The binder covers a surface built around an exposed strand of the target, bordered by a helix on one side and a second strand, a second helix and short loops on the other. The target is uroporphyrinogen III decarboxylase from Bacillales, an enzyme of heme biosynthesis; the sequence shown may be one domain of it. The binder is a 67-residue miniprotein. Every structure here, and every gain, loss or lack of change, is a computational estimate and not a measurement.

Target sequence: MKQHGFALMNHLVDVSVKYVTAQVDAGAELIQIFDSWVGALNVEDYRRYIKPHMIRLISEVKEKHDVPVILFGVGASHLINEWNDLPIDVLGLDWRTSINQAQQLGVTKTLQGNLDPSILLAPWNVIEERLKPILDQGMENGKHIFNLGHGVFPEVQPETLRKVSEFVHTYTQR

Starting binder sequence: MSRAEEVLRLLLENANYIVYRDEDGQYVVDAGDKTFVPEPDEEDDSVRVAVAVISKGREIKFVILEL

In silico complex, binder last:
């Protein structure tokens, strides 16, 4: 994507706000943003060329609509502090940053994530052992939404996803 | 409680849905008993709309923006 196109980014923001407005007017209650720029840019370039447009997009949406905004991107570990400054409600983590690591970096927002989707190919006992630390860390502060933030291999059985969902629900009951 | 706070509360209370990308790079919402595949907007392929069931009897409509 062109990194110096302020006019292009402004147009993208304008179109996105208009589209989100139409969807919220039609009943949408949640905005989930997948940022494809995070893997291409270092912190300085993201802060300079992308972040102002993200601020404008999210701020305009939240000024016009009473909806939560989730932001996620694969490979965003180096940008967590930049994202924590955005007016988002939920910060989505890929599997490379644990819940505890994000909190140690100062994130106080609700966190979403973050099982490595490749673990879904393992035997159930391995999946369970990998789920527990995520859920334990999430329950510690009570501001965690379990999710995968990355693709699921086609070899993963739907039964496995169902078991994960059931385990997560049961395990987080107190 | 605002509507945004209510939706966030429902997400925090319902840990039984999963959002993931399939092998083709499409976002899928799996709510346990239903799976939704977001469809691109007719005019802008970077925008996807999905509907998810977060808990029994409550549907939450997502707008997915891919930037």

The target's central strand, Leu30 to Phe34, offered greasy side chains and a free backbone edge. The binder's strand 5 (residues 60 to 65) paired with that edge, while its helix 1 lay near the target's Asp66, Val67 and Pro68. The binder's first strand and the loop before it faced the target's second strand, His144 to Leu148, and the helix containing Ser165 and Thr172. Each variant below was compared with the incumbent, the best design up to that point.

### Ala4Asn + Val47Pro

Summed up in a word, the predicted effect of Ala4Asn + Val47Pro was neutral, and the incumbent stayed. Ala4, on helix 1, already bonded through its backbone to the target's Asp66 and touched Val67 and Pro68. Asn4 kept all of this, and its side chain added hydrogen bonds to Asp89 and the backbone of Val67. Val47, on strand 4, had only grazed Tyr19, and Pro47 lost even that. Perhaps the new polar bonds merely replaced bonds to water, which would add little.

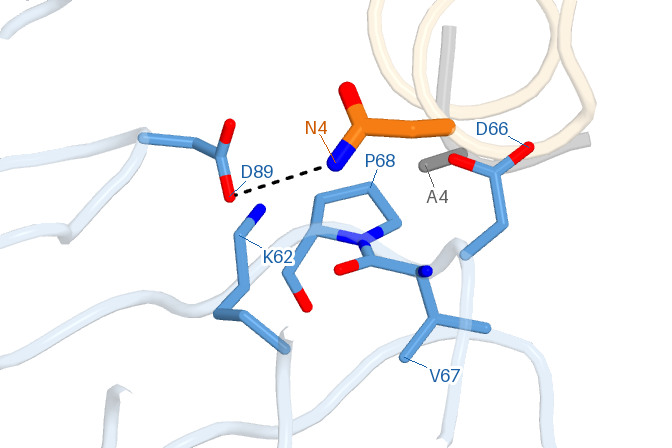
Ala4Asn near the target's Asp66, Val67, Pro68 and Asp89, with the old side chain in gray, the new one in orange and the target's residues in blue. Each close-up shows one of several predicted models, with close polar atoms joined by dashes; the text goes by what most predictions agree on, which may be fewer bonds.

### Ala15Lys + Tyr27Trp

In this model, Ala15Lys + Tyr27Trp appeared to leave the binder better at binding the target, and the variant became the incumbent. Ala15, in the loop after helix 1, had made only glancing contact with the target's second helix. Lys15 lay against Thr172 and paired backbone to backbone with Phe146. On strand 2, Trp27 kept Tyr27's contact with Phe34, an aromatic partner for either ring. The neighboring Asn16 also gained contacts with Phe146 and Ser165. The two mutations were not separated, so neither can claim the gain.

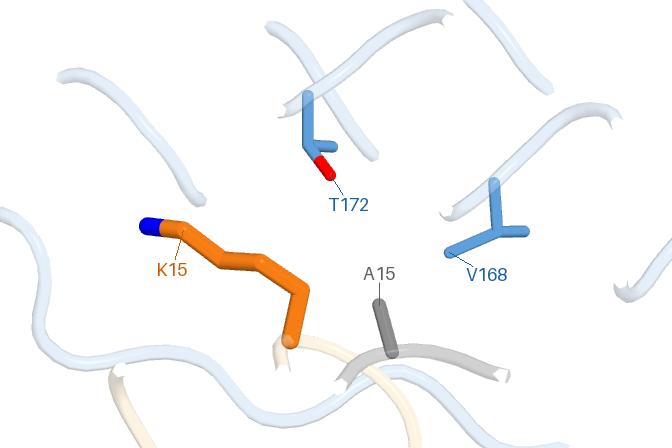
Ala15Lys beside the target's Val168 and Thr172.

### Ile64Ser

The Ile64Ser variant, set against the incumbent, was predicted to be a weaker binder of the target, so it was dropped. Ile64, on strand 5, had rested against the target's Phe34. Ser64 gave up that contact for a side-chain hydrogen bond to Gln32. Nearby, the binder's Val19 also lost its contact with Phe34 and its backbone bond to Asn147. A likely reason is that a small polar side chain could not replace the greasy surface that Phe34 had been covered by.

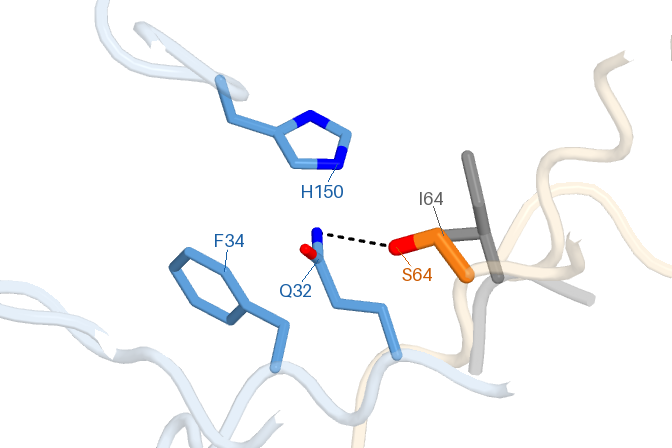
Ile64Ser with the target's Gln32, Phe34 and His150.

### Lys15Met + Val19Ser

The predicted call for Lys15Met + Val19Ser was a large reduction in binding, and the incumbent stayed. Met15 kept the backbone pairing with Phe146 and the contact with Thr172, and added one with His144. Val19, on strand 1, had covered Phe34; Ser19 lost that contact but kept the backbone bond to Asn147 and added a side-chain bond to the same residue. The lost greasy contact at position 19 may have mattered, though the pair was never split.

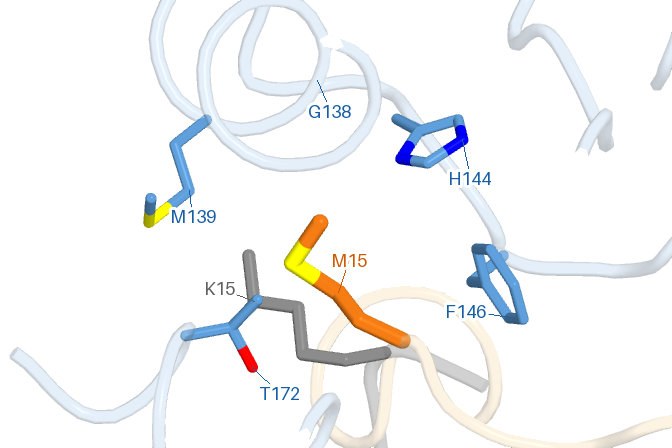
Lys15Met with the target's Gly138, Met139, His144, Phe146 and Thr172.

### Ala4Leu + Leu65Asn

In a word, Ala4Leu + Leu65Asn was predicted to be much worse, and it was not carried forward. In the incumbent, Ala4 sat close to Asp66, Val67 and Pro68, while Leu65, on strand 5, nestled against the target's Ser16 and Ile33 and paired through its backbone with Gln32 and Phe34. The model could not place this variant reliably on the target, so there are no new contacts to compare. Asn65 would put a polar group where a greasy one had been, but Ala4Leu may share the blame.

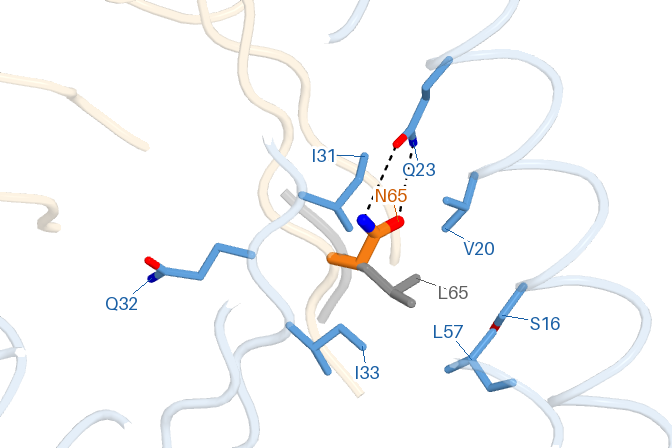
Leu65Asn among the target's Ser16, Val20, Gln23, Ile31, Gln32, Ile33 and Leu57.

### Ile60Phe

In this model, Ile60Phe appeared to leave the binder worse at binding the target, and the incumbent stayed. Ile60, at the start of strand 5, had pressed against the target's Leu30. Phe60 lost that contact and only brushed Glu29. Farther away, the binder's Tyr17 lost its backbone pairing with Phe146. Both side chains are hydrophobic, so greasiness alone was not enough; the larger ring was probably a poorer fit.

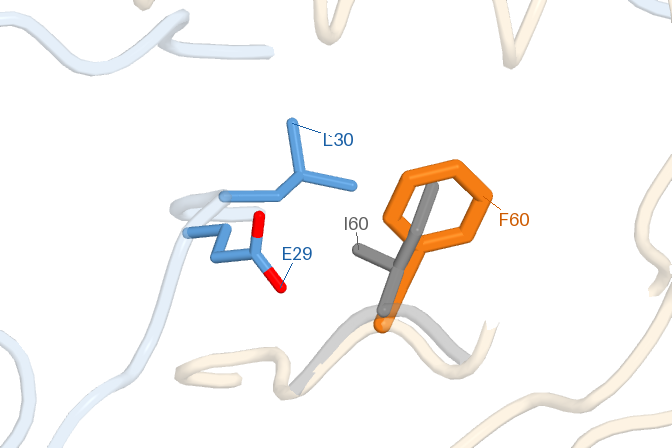
Ile60Phe beside the target's Glu29 and Leu30.

### Lys15Glu + Lys61Met

The Lys15Glu + Lys61Met variant, set against the incumbent, was predicted to be a weaker binder of the target, and it was set aside. Glu15 lost the backbone pairing with Phe146 and the close contact with Thr172. On strand 5, Lys61 had used its side chain to bond to the backbone of the target's Ala26. Met61 could not, though it still covered Gly27 and Ala28 and kept its backbone pairing with Glu29; the pairing with Leu30 was lost. Which mutation cost more is unresolved.

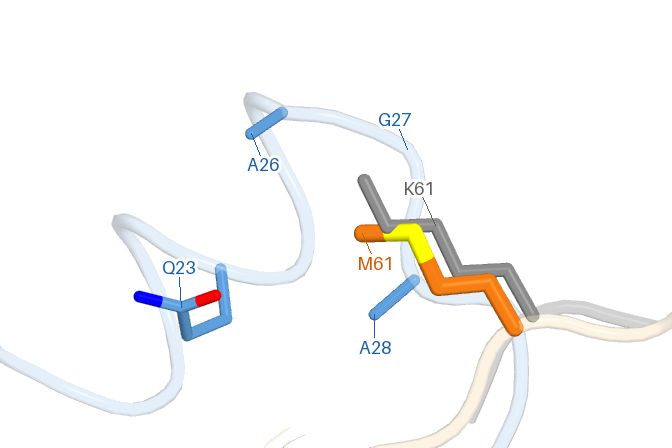
Lys61Met with the target's Gln23, Ala26, Gly27 and Ala28.

### Val7Pro + Val63Arg

The predicted call for Val7Pro + Val63Arg was a large reduction in binding, and the incumbent stayed. Val7, on helix 1, had touched the target's Pro68. Val63, on strand 5, had lain against Gln23 and paired through its backbone with Leu30 and Gln32. Again the model gave no trustworthy placement, so the new contacts are unknown. Proline commonly disturbs helices, which may have contributed, but Val63Arg also brought a large charged side chain to the interface.

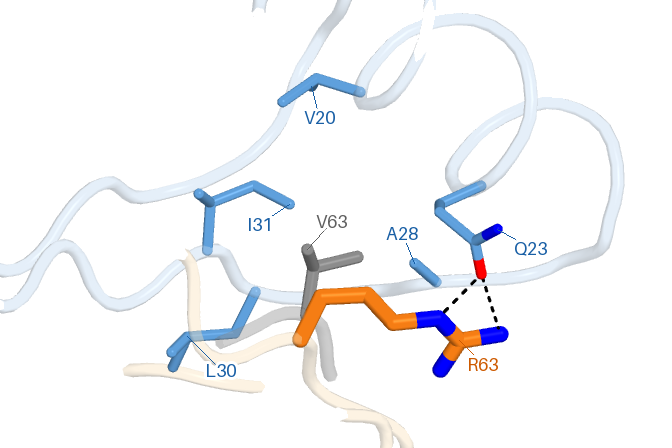
Val63Arg near the target's Val20, Gln23, Ala28, Leu30 and Ile31.

### Tyr17Met

In a word, Tyr17Met was predicted to be better, and it became the incumbent, adding Met17 to Lys15 and Trp27. Tyr17, in the loop leading into strand 1, had touched the target's Leu30 and Ile70 and paired through its backbone with Phe146. Met17 kept the contact with Leu30 and the pairing, but lost Ile70. The contacts therefore do not account for the gain, although a flexible, greasy side chain is chemically at home beside Leu30.

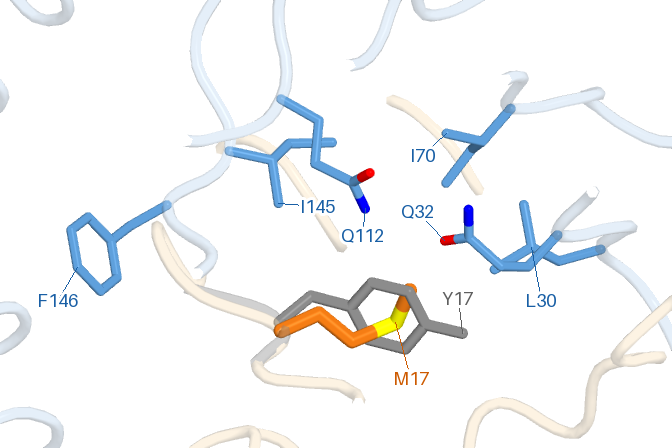
Tyr17Met with the target's Leu30, Gln32, Ile70, Gln112, Ile145 and Phe146.

### Asn14Asp

In this model, Asn14Asp appeared to leave the binder much worse at binding the target, and the incumbent stayed. Asn14, near the end of helix 1, had barely met the target's His169. Asp14 gained a backbone hydrogen bond to it. Elsewhere, the binder's Arg3 lost its salt bridge with Glu29, and Asn16 lost its contact with Phe146 while still touching Ser165. The mutation added a negative charge, but nothing in the local contacts explains so large a predicted loss.

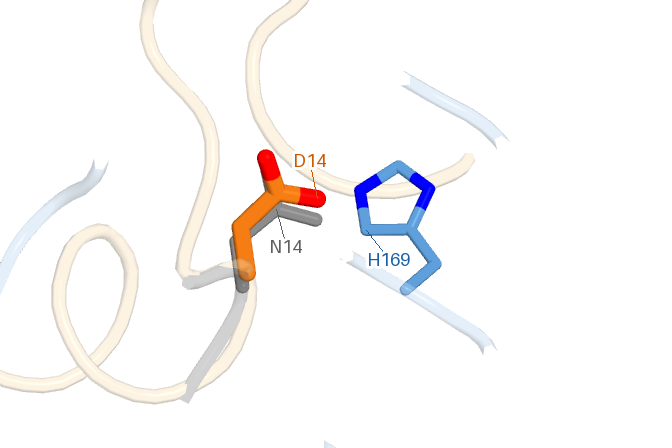
Asn14Asp beside the target's His169.

### Lys15Asp + Asn16Ile

The Lys15Asp + Asn16Ile variant, set against the incumbent, was predicted to be a far weaker binder of the target, and it was rejected. Asp15 lost both the backbone pairing with Phe146 and the contact with Thr172. Asn16, the next loop residue, had bonded to Ser165 and His169 and touched Phe146, Val168 and His169. Ile16 kept contact with Ser165 and Val168 but had no polar group to restore those bonds. That may be part of the loss, but the two mutations cannot be told apart.

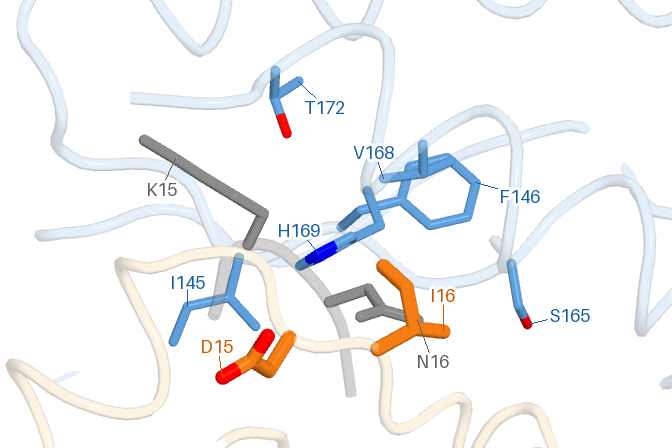
Lys15Asp and Asn16Ile with the target's Ile145, Phe146, Ser165, Val168, His169 and Thr172.

### Leu11Lys

The predicted call for Leu11Lys was a large reduction in binding, so the incumbent stayed. Leu11, on helix 1, had bridged the target's Leu30 and Ile145, both greasy. Lys11 still touched Ile145 but lost Leu30, and the nearby loop lost its backbone pairing between Lys15 and Phe146. The probable reason is that a charged side chain is a poor match for two hydrophobic neighbors.

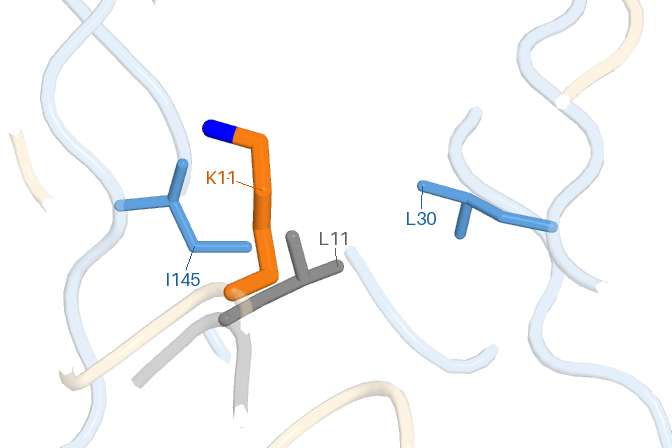
Leu11Lys between the target's Leu30 and Ile145.

### Leu65Glu

In a word, Leu65Glu was predicted to be much worse, and it was not kept. Leu65 had lain against the target's Ser16 and Ile33. Glu65 formed a hydrogen bond to Ser16 and kept both backbone pairings, with Gln32 and Phe34, but lost Ile33. With the pairing intact, the side chain is the natural suspect: a negative charge had replaced a greasy group beside Ile33.

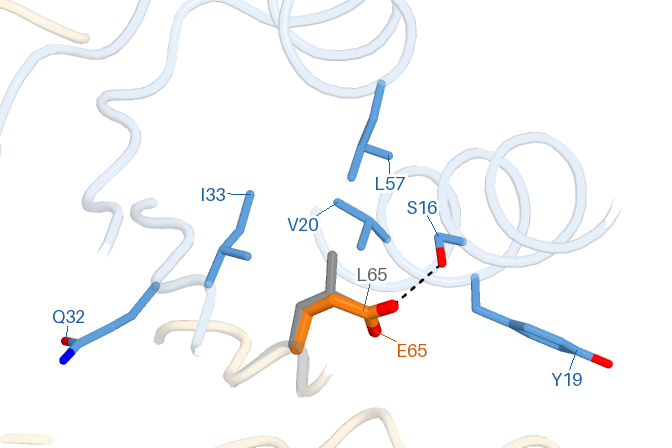
Leu65Glu with the target's Ser16, Tyr19, Val20, Gln32, Ile33 and Leu57.

### Val19Ile + Phe62Leu

In this model, Val19Ile + Phe62Leu appeared to leave the binder better at binding the target, and the variant became the incumbent. Ile19, on strand 1, kept Val19's contact with Phe34 and its backbone bond to Asn147, and also reached Gln32. On strand 5, Phe62 had touched Leu30 and Gln32; Leu62 kept only Leu30. The slightly larger greasy side chain at position 19 may have helped, but the pair was tested only together.

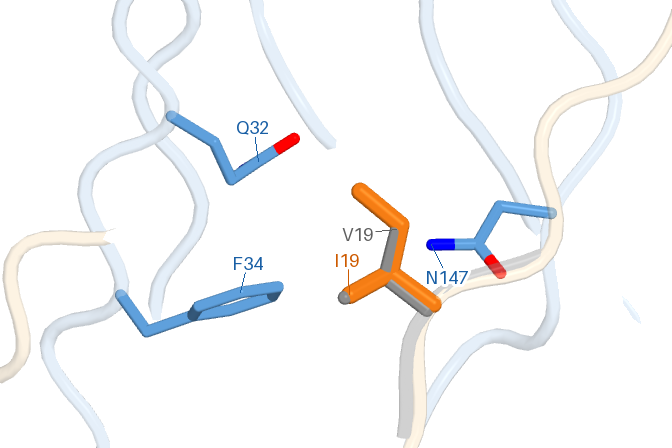
Val19Ile with the target's Gln32, Phe34 and Asn147.

### Asn16Glu + Ser46Arg

The Asn16Glu + Ser46Arg variant, set against the incumbent, was predicted to be an equivalent binder of the target, so the incumbent stayed. Glu16 reproduced every contact of Asn16, including the hydrogen bonds to Ser165 and His169; both side chains are polar and can form such bonds. Ser46, in a loop, had no steady contact, whereas Arg46 bonded to the target's Ser16. Meanwhile, Arg3 lost its salt bridge with Glu29, with no net penalty predicted.

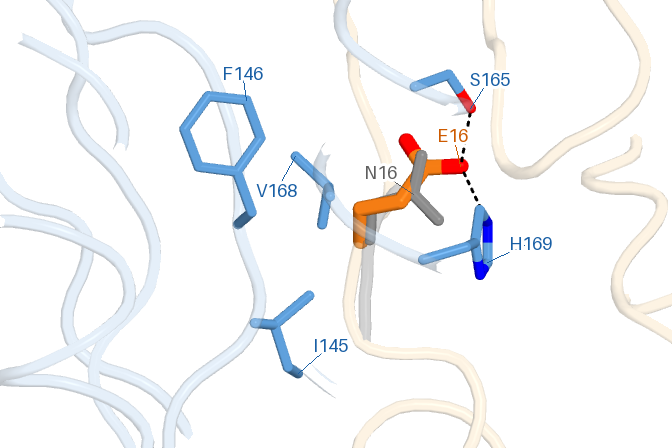
Asn16Glu with the target's Ile145, Phe146, Ser165, Val168 and His169.

### Arg3Lys + Ala4Ser

The predicted call for Arg3Lys + Ala4Ser was no real change in binding, and the incumbent stayed. On helix 1, Lys3 kept the positive charge and the backbone bond to Asp66, but lost Arg3's salt bridge with the target's Glu29. Ser4 kept a backbone bond to Asp66 and its contact with Val67, but lost Pro68. These contacts at the helix's start may therefore add little to predicted affinity.

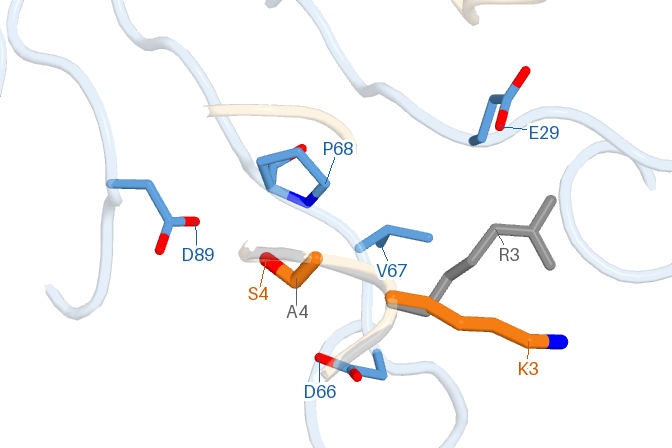
Arg3Lys and Ala4Ser with the target's Glu29, Asp66, Val67, Pro68 and Asp89.

### Lys61Arg

In a word, Lys61Arg was predicted to be neutral, and the incumbent stayed. Arg61 kept the contacts with Gly27 and Ala28 and the backbone pairings with Glu29 and Leu30. It lost only the side-chain bond to the backbone of Ala26. Both side chains are long and positively charged, which may be why the exchange cost nothing.

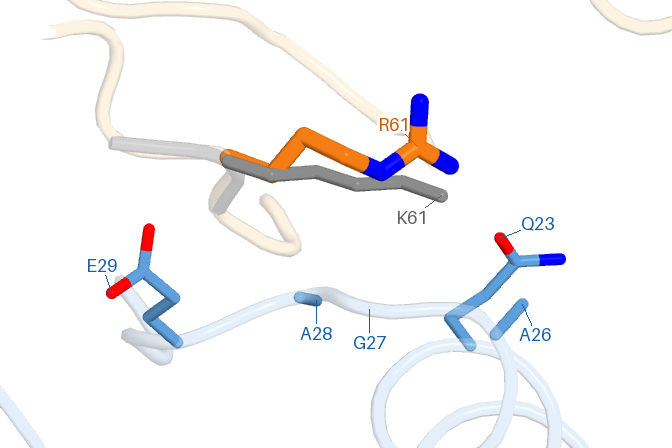
Lys61Arg with the target's Gln23, Ala26, Gly27, Ala28 and Glu29.

### The best design and what this target wants

The best design was the Val19Ile + Phe62Leu variant, which also carried Lys15, Met17 and Trp27. It was predicted to be a far stronger binder than the starting design.

Final binder sequence: MSRAEEVLRLLLENKNMIIYRDEDGQWVVDAGDKTFVPEPDEEDDSVRVAVAVISKGREIKLVILEL

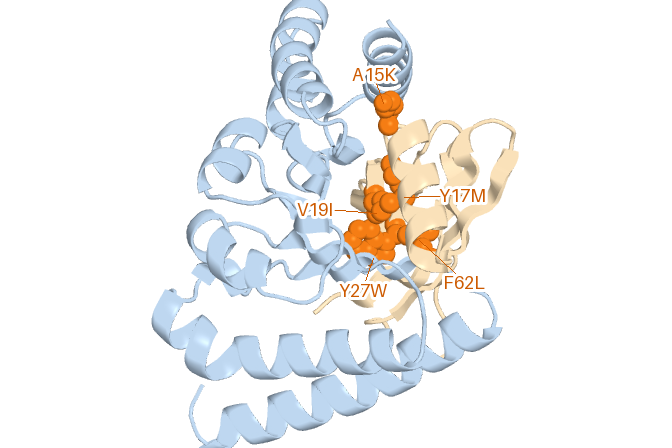
The whole final complex, with the target in pale blue, the binder in pale orange and the side chains that differ from the start as orange spheres.

The predictions favor a greasy core on the binder against the target's Leu30, Ile33, Phe34 and Ile145. The clearest evidence comes from single mutations. Leucine is favored at positions 11 and 65, where a charge was costly. Isoleucine is favored at 64 over serine, and at 60 over the bulkier phenylalanine. Methionine is favored over tyrosine at 17. Asparagine is favored over aspartate at 14, for reasons the contacts leave open.

Other lessons rest on paired mutations and are less certain. Isoleucine at 19, leucine at 62, lysine at 15 and tryptophan at 27 all arrived in favorable pairs. Serine at 19, and methionine, glutamate or aspartate at 15, appeared only in unfavorable ones. Position 16 seems to want a polar side chain that can bond to Ser165 and His169: glutamate was tolerated, while isoleucine came with a loss. Position 61 accepts either lysine or arginine.

The start of helix 1 looks more forgiving, since lysine at 3 and serine or asparagine at 4 came at no predicted cost. What the predictions most clearly advise against is placing polar or charged groups where the binder meets the target's greasy strands, even when they gain a hydrogen bond in exchange.